Biochemist: The target is pullulanase from Bacillales, possibly just one domain of it: MLAISSYTVEQIRDPFGIIAGNRYEFMINLEIPEEDELYSENGVSVRAVVKEADGEVSIVTYDVMETTTQRILEFDLEDDEEEELAAFCKEHLPEG

The starting nanobody, numbered sequentially along its chain, is: QVQLVESGGGLVQPGGSLRLSCAASGFTFSEADFAWFRQAPGKEREGVSWLNSEGTYITYVDSVKDRFTISRHNANNTVYLQMNMLKPEDTAIYYCAAQGLVLHGGPYLYQIYWGQGTQVTVSS

Structural biologist: All the structures here are predictions, and every shift in binding is a computer model's judgment of them rather than a measurement.

Biochemist: The first candidate carries p.Asp33Pro, in the nanobody's CDR1. What does that do?

Structural biologist: Asp33 rests against the target's Phe16 and Ile18 and forms a salt bridge with Arg23, though it also lies near the like-charged Asp14. The candidate is predicted to bind worse than the starting design. It has no reliable placement on the target, perhaps because the salt bridge goes with nothing to compensate.

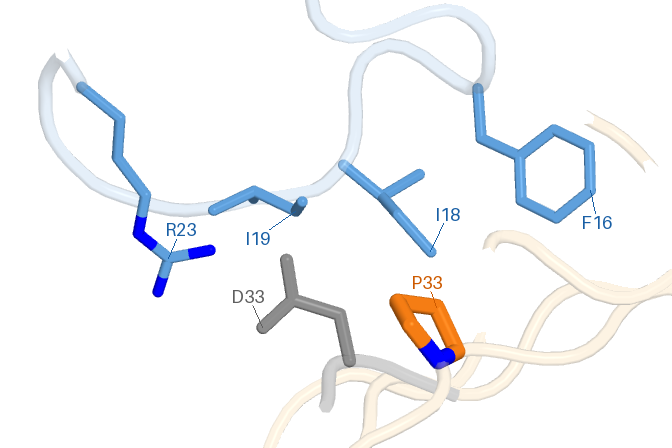
The change p.Asp33Pro beside Phe16, Ile18, Ile19 and Arg23, with the old side chain gray, the new one orange and the target's residues blue. Dashes in these pictures mark polar contacts in a single prediction; the discussion ignores those that don't recur across predictions.

Biochemist: What about p.Gly106Thr, in CDR3?

Structural biologist: Gly106 grazes the target's Arg47 and Asp63. With threonine, predicted binding is worse and the complex becomes uncertain. A branched side chain may not suit a loop shape that glycine adopts easily.

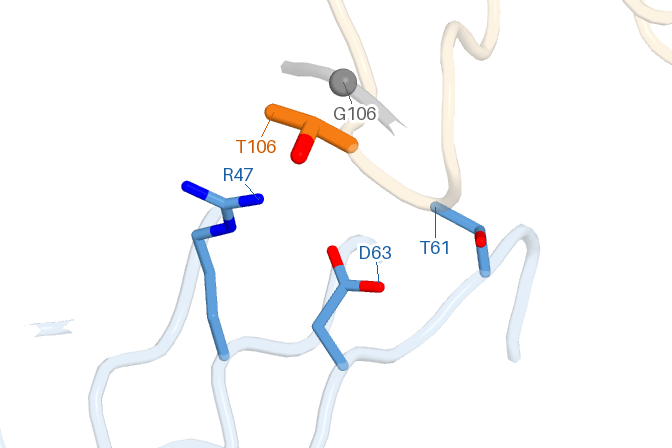
The change p.Gly106Thr, overlaid on the earlier pose, near the target's Arg47, Thr61 and Asp63.

Biochemist: Suppose we combine p.Phe34Tyr, p.Tyr57Leu and p.Ala98Tyr, one in each CDR?

Structural biologist: Phe34 and Ala98 only brush the target's Phe16, while Tyr57 lies against its Ile18 and Ile19. This candidate is expected to bind worse, and its position is unresolved. Crowding from the tyrosines or lost surface at 57 could be responsible, but the effects can't be separated.

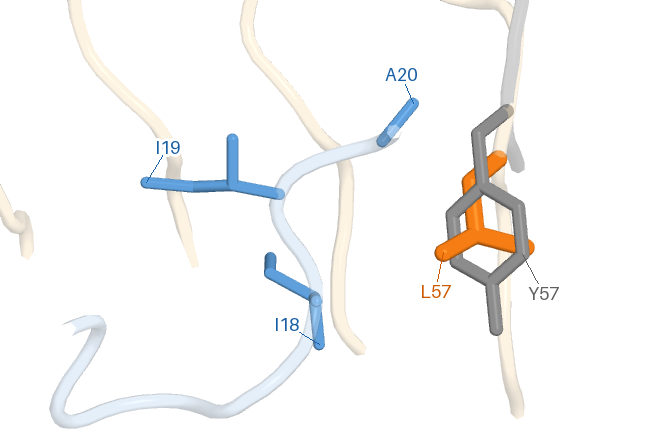
The change p.Tyr57Leu with the target's Ile18, Ile19 and Ala20.

Biochemist: And p.Phe34Met alone?

Structural biologist: That replaces the CDR1 ring at the fringe of the target's Phe16 with a flexible hydrophobic chain. Predicted binding stays about the same, so the change isn't kept. Methionine makes the same faint contact, suggesting the ring is dispensable.

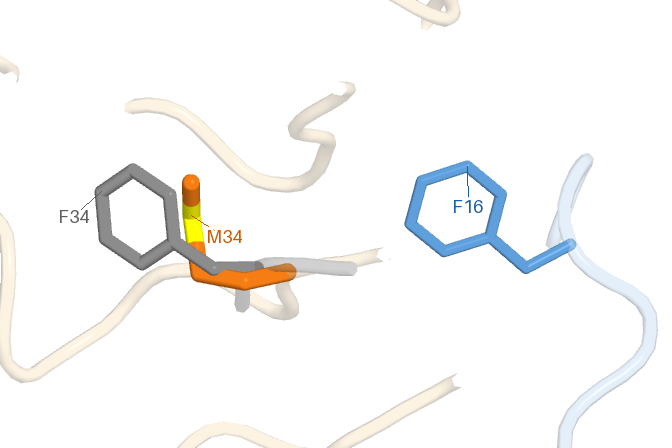
The change p.Phe34Met near the target's Phe16.

Biochemist: How does p.Ser53Trp fare with p.Gln99Met and p.Gly100Ala?

Structural biologist: Ser53, in CDR2, skims the target's Arg23 and Lys51. In CDR3, Gln99 leans on the target's Phe16 and hydrogen-bonds to its backbone and to Asp14, while Gly100 has no consistent partner. The trio is predicted to bind worse, with no trustworthy arrangement. Methionine can't reproduce glutamine's hydrogen bonds, though the other changes may matter too.

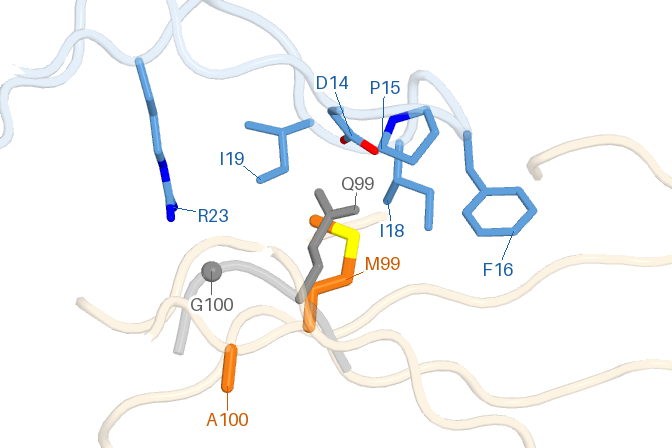
The changes p.Gln99Met and p.Gly100Ala among the target's Asp14, Pro15, Phe16 and Arg23.

Biochemist: What happens with p.Tyr108Glu?

Structural biologist: This CDR3 tyrosine sits against the target's Ile12 and Val49 and hydrogen-bonds to Arg23. Glutamate is predicted to bind worse, leaving the docking in doubt. It might pair with an arginine, but it is probably a poor substitute for a ring beside hydrophobic side chains.

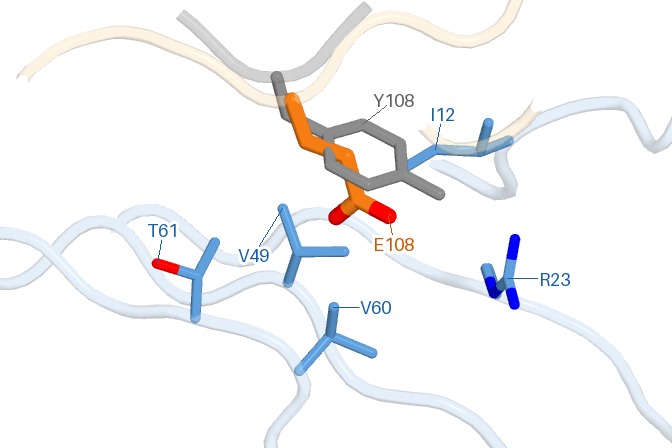
The change p.Tyr108Glu, overlaid on the earlier pose, near the target's Ile12, Arg23 and Val49.

Biochemist: And p.Ser53Asp, back in CDR2?

Structural biologist: Serine is just within reach of the target's Arg23 and Lys51. Predicted binding is essentially unchanged, and the starting design remains the best design so far. Aspartate does form salt bridges with both residues, but their benefit may be offset by the cost of shedding water.

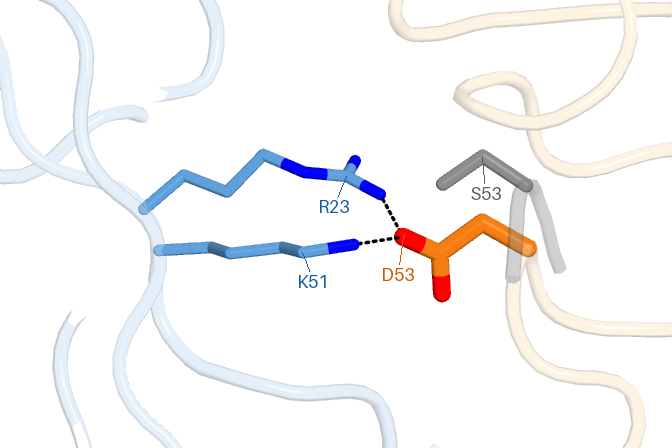
The change p.Ser53Asp with the target's Arg23 and Lys51.

Biochemist: What does p.Gly105Ala do?

Structural biologist: Gly105, in CDR3, has only a glancing contact with the target's Ile72. The candidate is predicted to bind worse and finds no dependable position. So small a contact hardly explains that, and the loop may need glycine's backbone freedom.

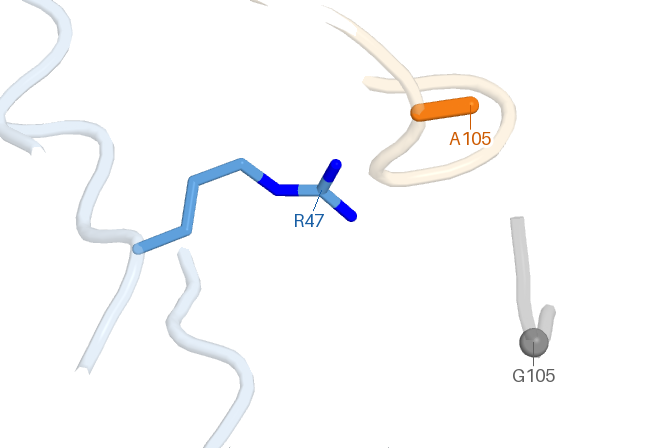
The change p.Gly105Ala, overlaid on the earlier pose, near the target's Arg47.

Biochemist: Now take p.Phe34Trp, p.Tyr108Leu and p.Tyr110Pro together.

Structural biologist: Phe34 brushes the target's Phe16, Tyr108 engages its Ile12, Val49 and Arg23, and Tyr110 also rests on Ile12. Worse binding is predicted, with no clear fit. Removing both CDR3 rings while constraining the backbone with proline is a plausible cause, although tryptophan could contribute.

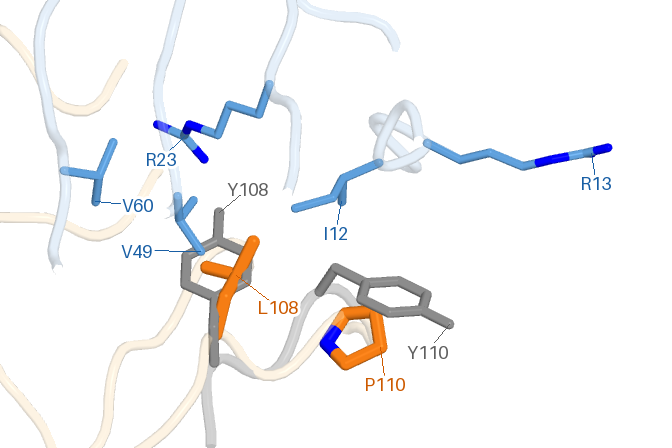
The changes p.Tyr108Leu and p.Tyr110Pro, overlaid on the earlier pose, near the target's Ile12, Arg23 and Val49.

Biochemist: What about p.Ser53Ala?

Structural biologist: That removes the hydroxyl from the serine bordering the target's Arg23 and Lys51. It makes no real difference to predicted binding and isn't kept. Alanine still grazes Arg23, and this position seems indifferent among the small residues tried.

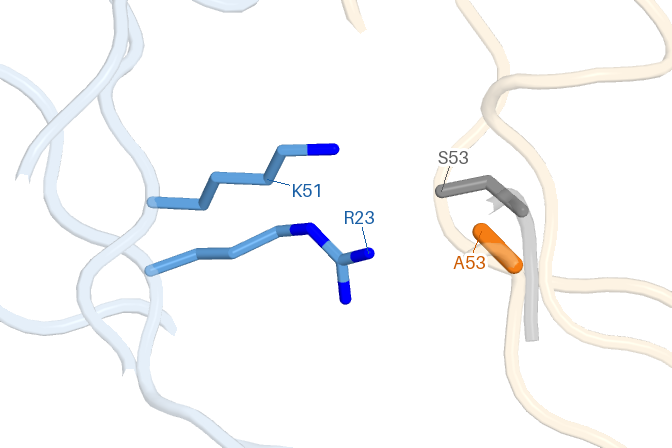
The change p.Ser53Ala with the target's Arg23 and Lys51.

Biochemist: How does p.Tyr108Met compare?

Structural biologist: It again replaces the tyrosine contacting the target's Ile12, Val49 and Arg23. Methionine is expected to bind worse, and the complex is poorly defined. Since glutamate also falls short, the site probably favors tyrosine's combination of a flat ring and a hydroxyl.

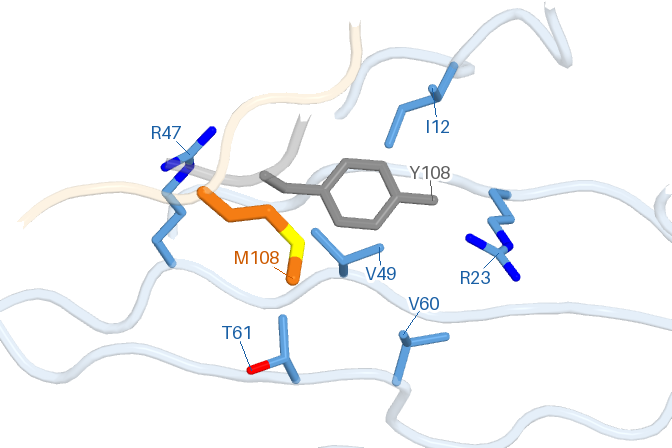
The change p.Tyr108Met among the target's Ile12, Arg23, Arg47 and Val49.

Biochemist: What do p.Asp33Glu, p.Glu54Met and p.Gly100Gln do together?

Structural biologist: Asp33 pairs with the target's Arg23 beside Phe16 and Ile18, Glu54 in CDR2 forms a salt bridge with the target's Lys51, and Gly100 has no regular contact. The prediction is for worse binding, without a convincing placement. One charge pair is removed and another may be displaced, but no single change can be blamed.

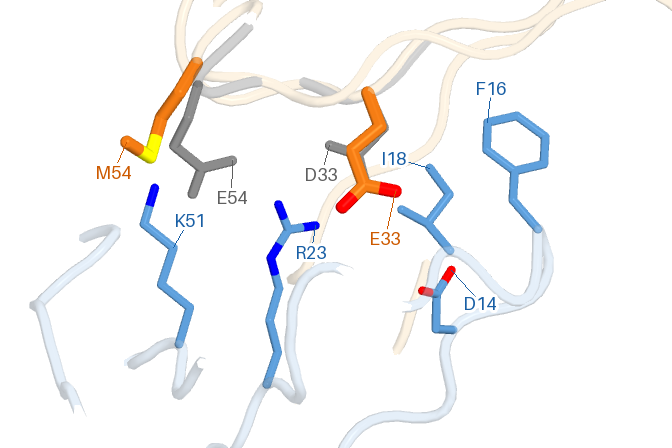
The changes p.Asp33Glu and p.Glu54Met, overlaid on the earlier pose, near the target's Phe16, Ile18, Arg23 and Lys51.

Biochemist: And p.Asp33Pro with p.Ser53Ala and p.Pro107Arg?

Structural biologist: Asp33 has its Arg23 salt bridge and its contacts with the target's Phe16 and Ile18. Ser53 skims the target's Arg23 and Lys51, and Pro107, in CDR3, just reaches its Arg47. This candidate is predicted to bind far better and becomes the best design so far, with all three changes carried forward.

The nanobody shifts position. Pro33 lies against the target's Ile18 and Ile19, Ala53 has no lasting contact, and Arg107 forms salt bridges with the target's Glu10 and Glu25. The nanobody's Leu101 now meets Val49, and its Leu103 and Tyr108 meet Arg47. In exchange, Tyr108 gives up Ile12 and its hydrogen bond to Arg23, and Ala97 eases away from Phe16. The new charge pairing may anchor a pose that suits Pro33, which was unfavorable alone. But Arg107 is never tested by itself, so the credit belongs to the combination.

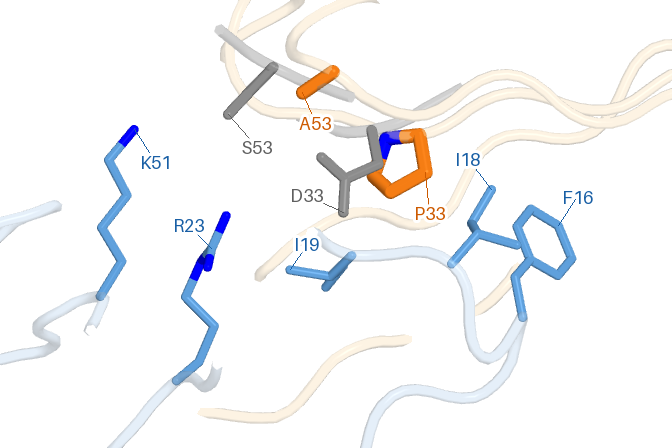
The changes p.Asp33Pro and p.Ser53Ala near the target's Phe16, Ile18, Ile19, Arg23 and Lys51.

Biochemist: On that design, what does p.Tyr57Arg do?

Structural biologist: Tyr57, in CDR2, now rests on just the target's Ile18. Arginine is predicted to bind better, making this the best design so far. It keeps Ile18, extends to Ala20 and hydrogen-bonds to the backbone of Ile19. A long chain with a polar tip seems to suit this loop, even though the nanobody's Glu54 loses its salt bridge with Lys51.

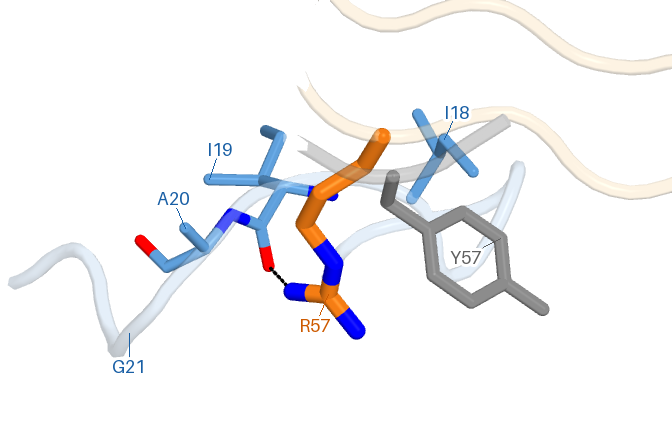
The change p.Tyr57Arg along the target's Ile18, Ile19, Ala20 and Gly21.

Biochemist: And if we then make p.Arg57His?

Structural biologist: Arg57 spans the target's Ile18 and Ala20 and bonds to the Ile19 backbone. Predicted binding is far worse with histidine, so arginine stays. Only the Ile18 contact survives, probably because histidine, like tyrosine, can't place a hydrogen-bond donor where arginine does.

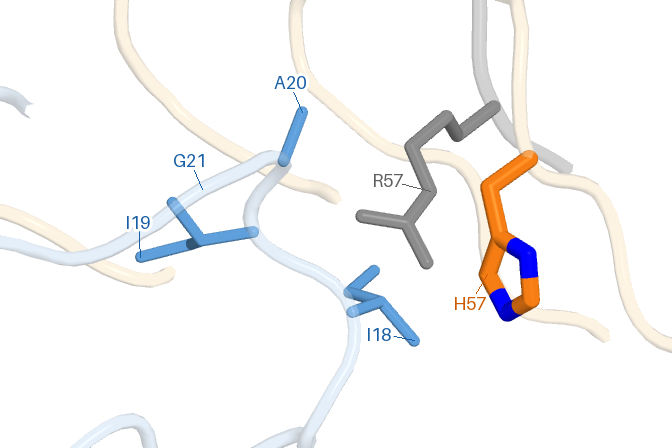
The change p.Arg57His along the target's Ile18, Ile19, Ala20 and Gly21.

Biochemist: What does p.Phe34Met do in this background?

Structural biologist: Phe34 still makes only marginal contact with the target's Phe16. This time the candidate is predicted to bind better, and it takes over as the best design so far. Methionine's contact is just as faint, so the contacts don't explain the gain. The same change was neutral earlier, so its effect apparently depends on context.

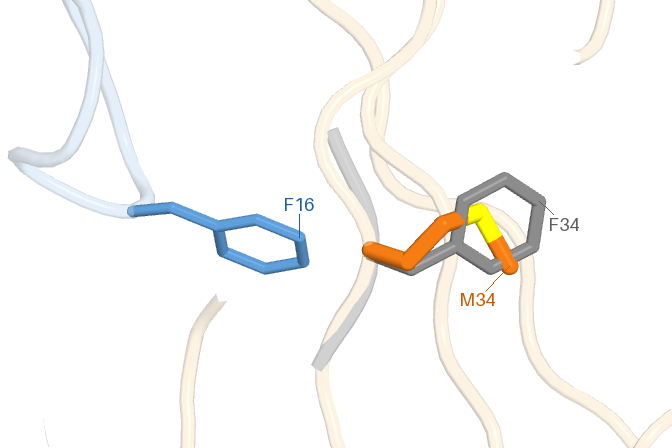
The change p.Phe34Met beside the target's Phe16.

Biochemist: How about p.Ile112Asn?

Structural biologist: Ile112, in CDR3, nestles against the target's Pro15 and Phe16. Asparagine is expected to bind far worse, and the model can't place the nanobody reliably. A polar amide is probably a poor cover for those nonpolar rings.

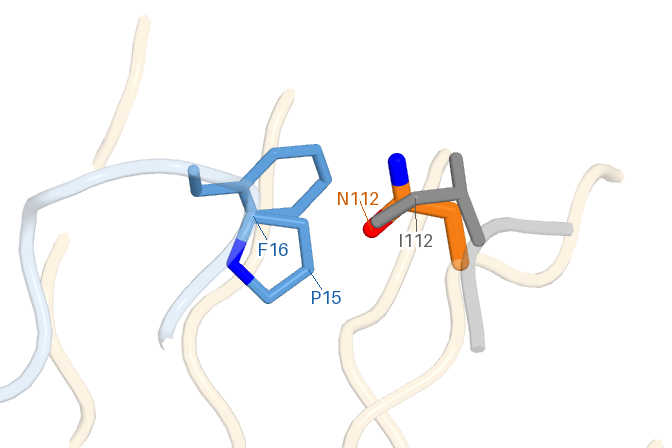
The change p.Ile112Asn with the target's Pro15 and Phe16.

Biochemist: And p.Thr59Arg with p.Ala97Val and p.Tyr110Asp?

Structural biologist: Thr59, in CDR2, brushes the target's Ile18, and Ala97, in CDR3, brushes its Phe16. Tyr110 now lies among the target's Ile12, Pro15, Ile19 and Arg23. The combination is predicted to bind far worse, with no settled complex. Putting a short acid in that largely hydrophobic site is a likely cause, though it isn't isolated.

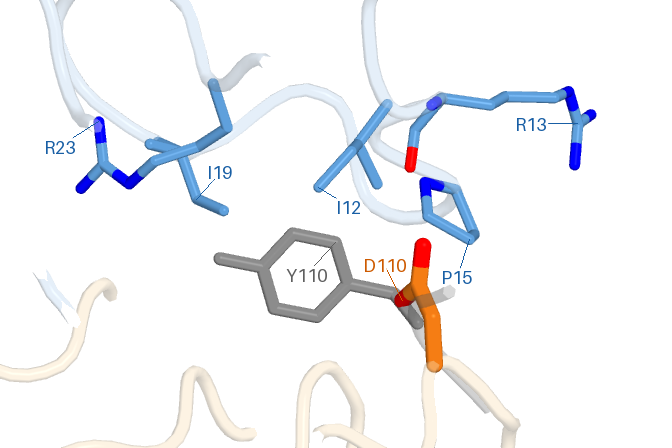
The change p.Tyr110Asp, overlaid on the earlier pose, near the target's Ile12, Pro15, Ile19 and Arg23.

Biochemist: Which design comes out best overall?

Structural biologist: The one carrying p.Asp33Pro, p.Phe34Met, p.Ser53Ala, p.Tyr57Arg and p.Pro107Arg. It is predicted to bind far better than the starting design, with a confidently modelled interface. Its sequence is: QVQLVESGGGLVQPGGSLRLSCAASGFTFSEAPMAWFRQAPGKEREGVSWLNAEGTRITYVDSVKDRFTISRHNANNTVYLQMNMLKPEDTAIYYCAAQGLVLHGGRYLYQIYWGQGTQVTVSS

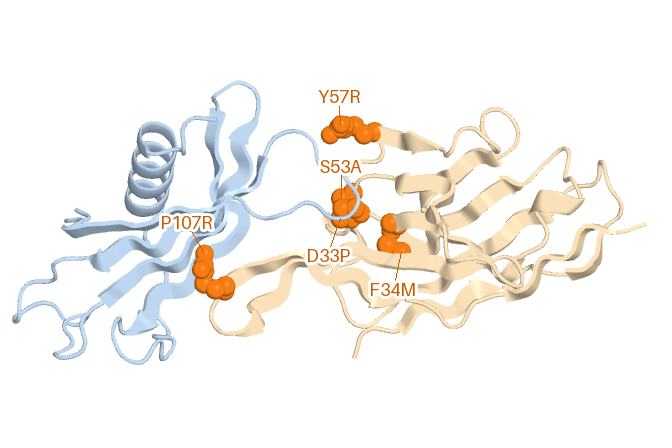
The whole final complex, with the target pale blue, the nanobody pale orange and the side chains that differ from the start as orange spheres.

Biochemist: So what does this target want from a binder?

Structural biologist: The predictions favor hydrophobic cover for the target's loop from Ile12 to Ala20. The nanobody's Ala35, Phe37, Trp50 and Ile112 surround Phe16, Pro33 meets Ile18 and Ile19, and Tyr110 sits among Ile12, Pro15, Ile19 and Arg23. The loop's polar groups take hydrogen bonds, from Gln99 to Asp14 and the Phe16 backbone, and from the long Arg57 to the Ile19 backbone.

On the target's neighboring strands, they favor a positive charge at nanobody position 107, facing Glu10 and Glu25, and leucines at 101 and 103, against Val49 and Arg47. Tyrosine at 108 lies across Arg47, Val49 and Thr61 and hydrogen-bonds to Asp63, with its backbone bonded to Glu25.

They disfavor a polar amide at 112, histidine at 57, and replacing Tyr108 or the glycines at 105 and 106, although those three positions are tested only in the starting design. Replacing Gln99 or Tyr110 also looks risky, on evidence from combinations alone. Extra salt bridges at 53 bring no predicted gain, and the proline at 33 and methionine at 34 are favored only in the company of other changes.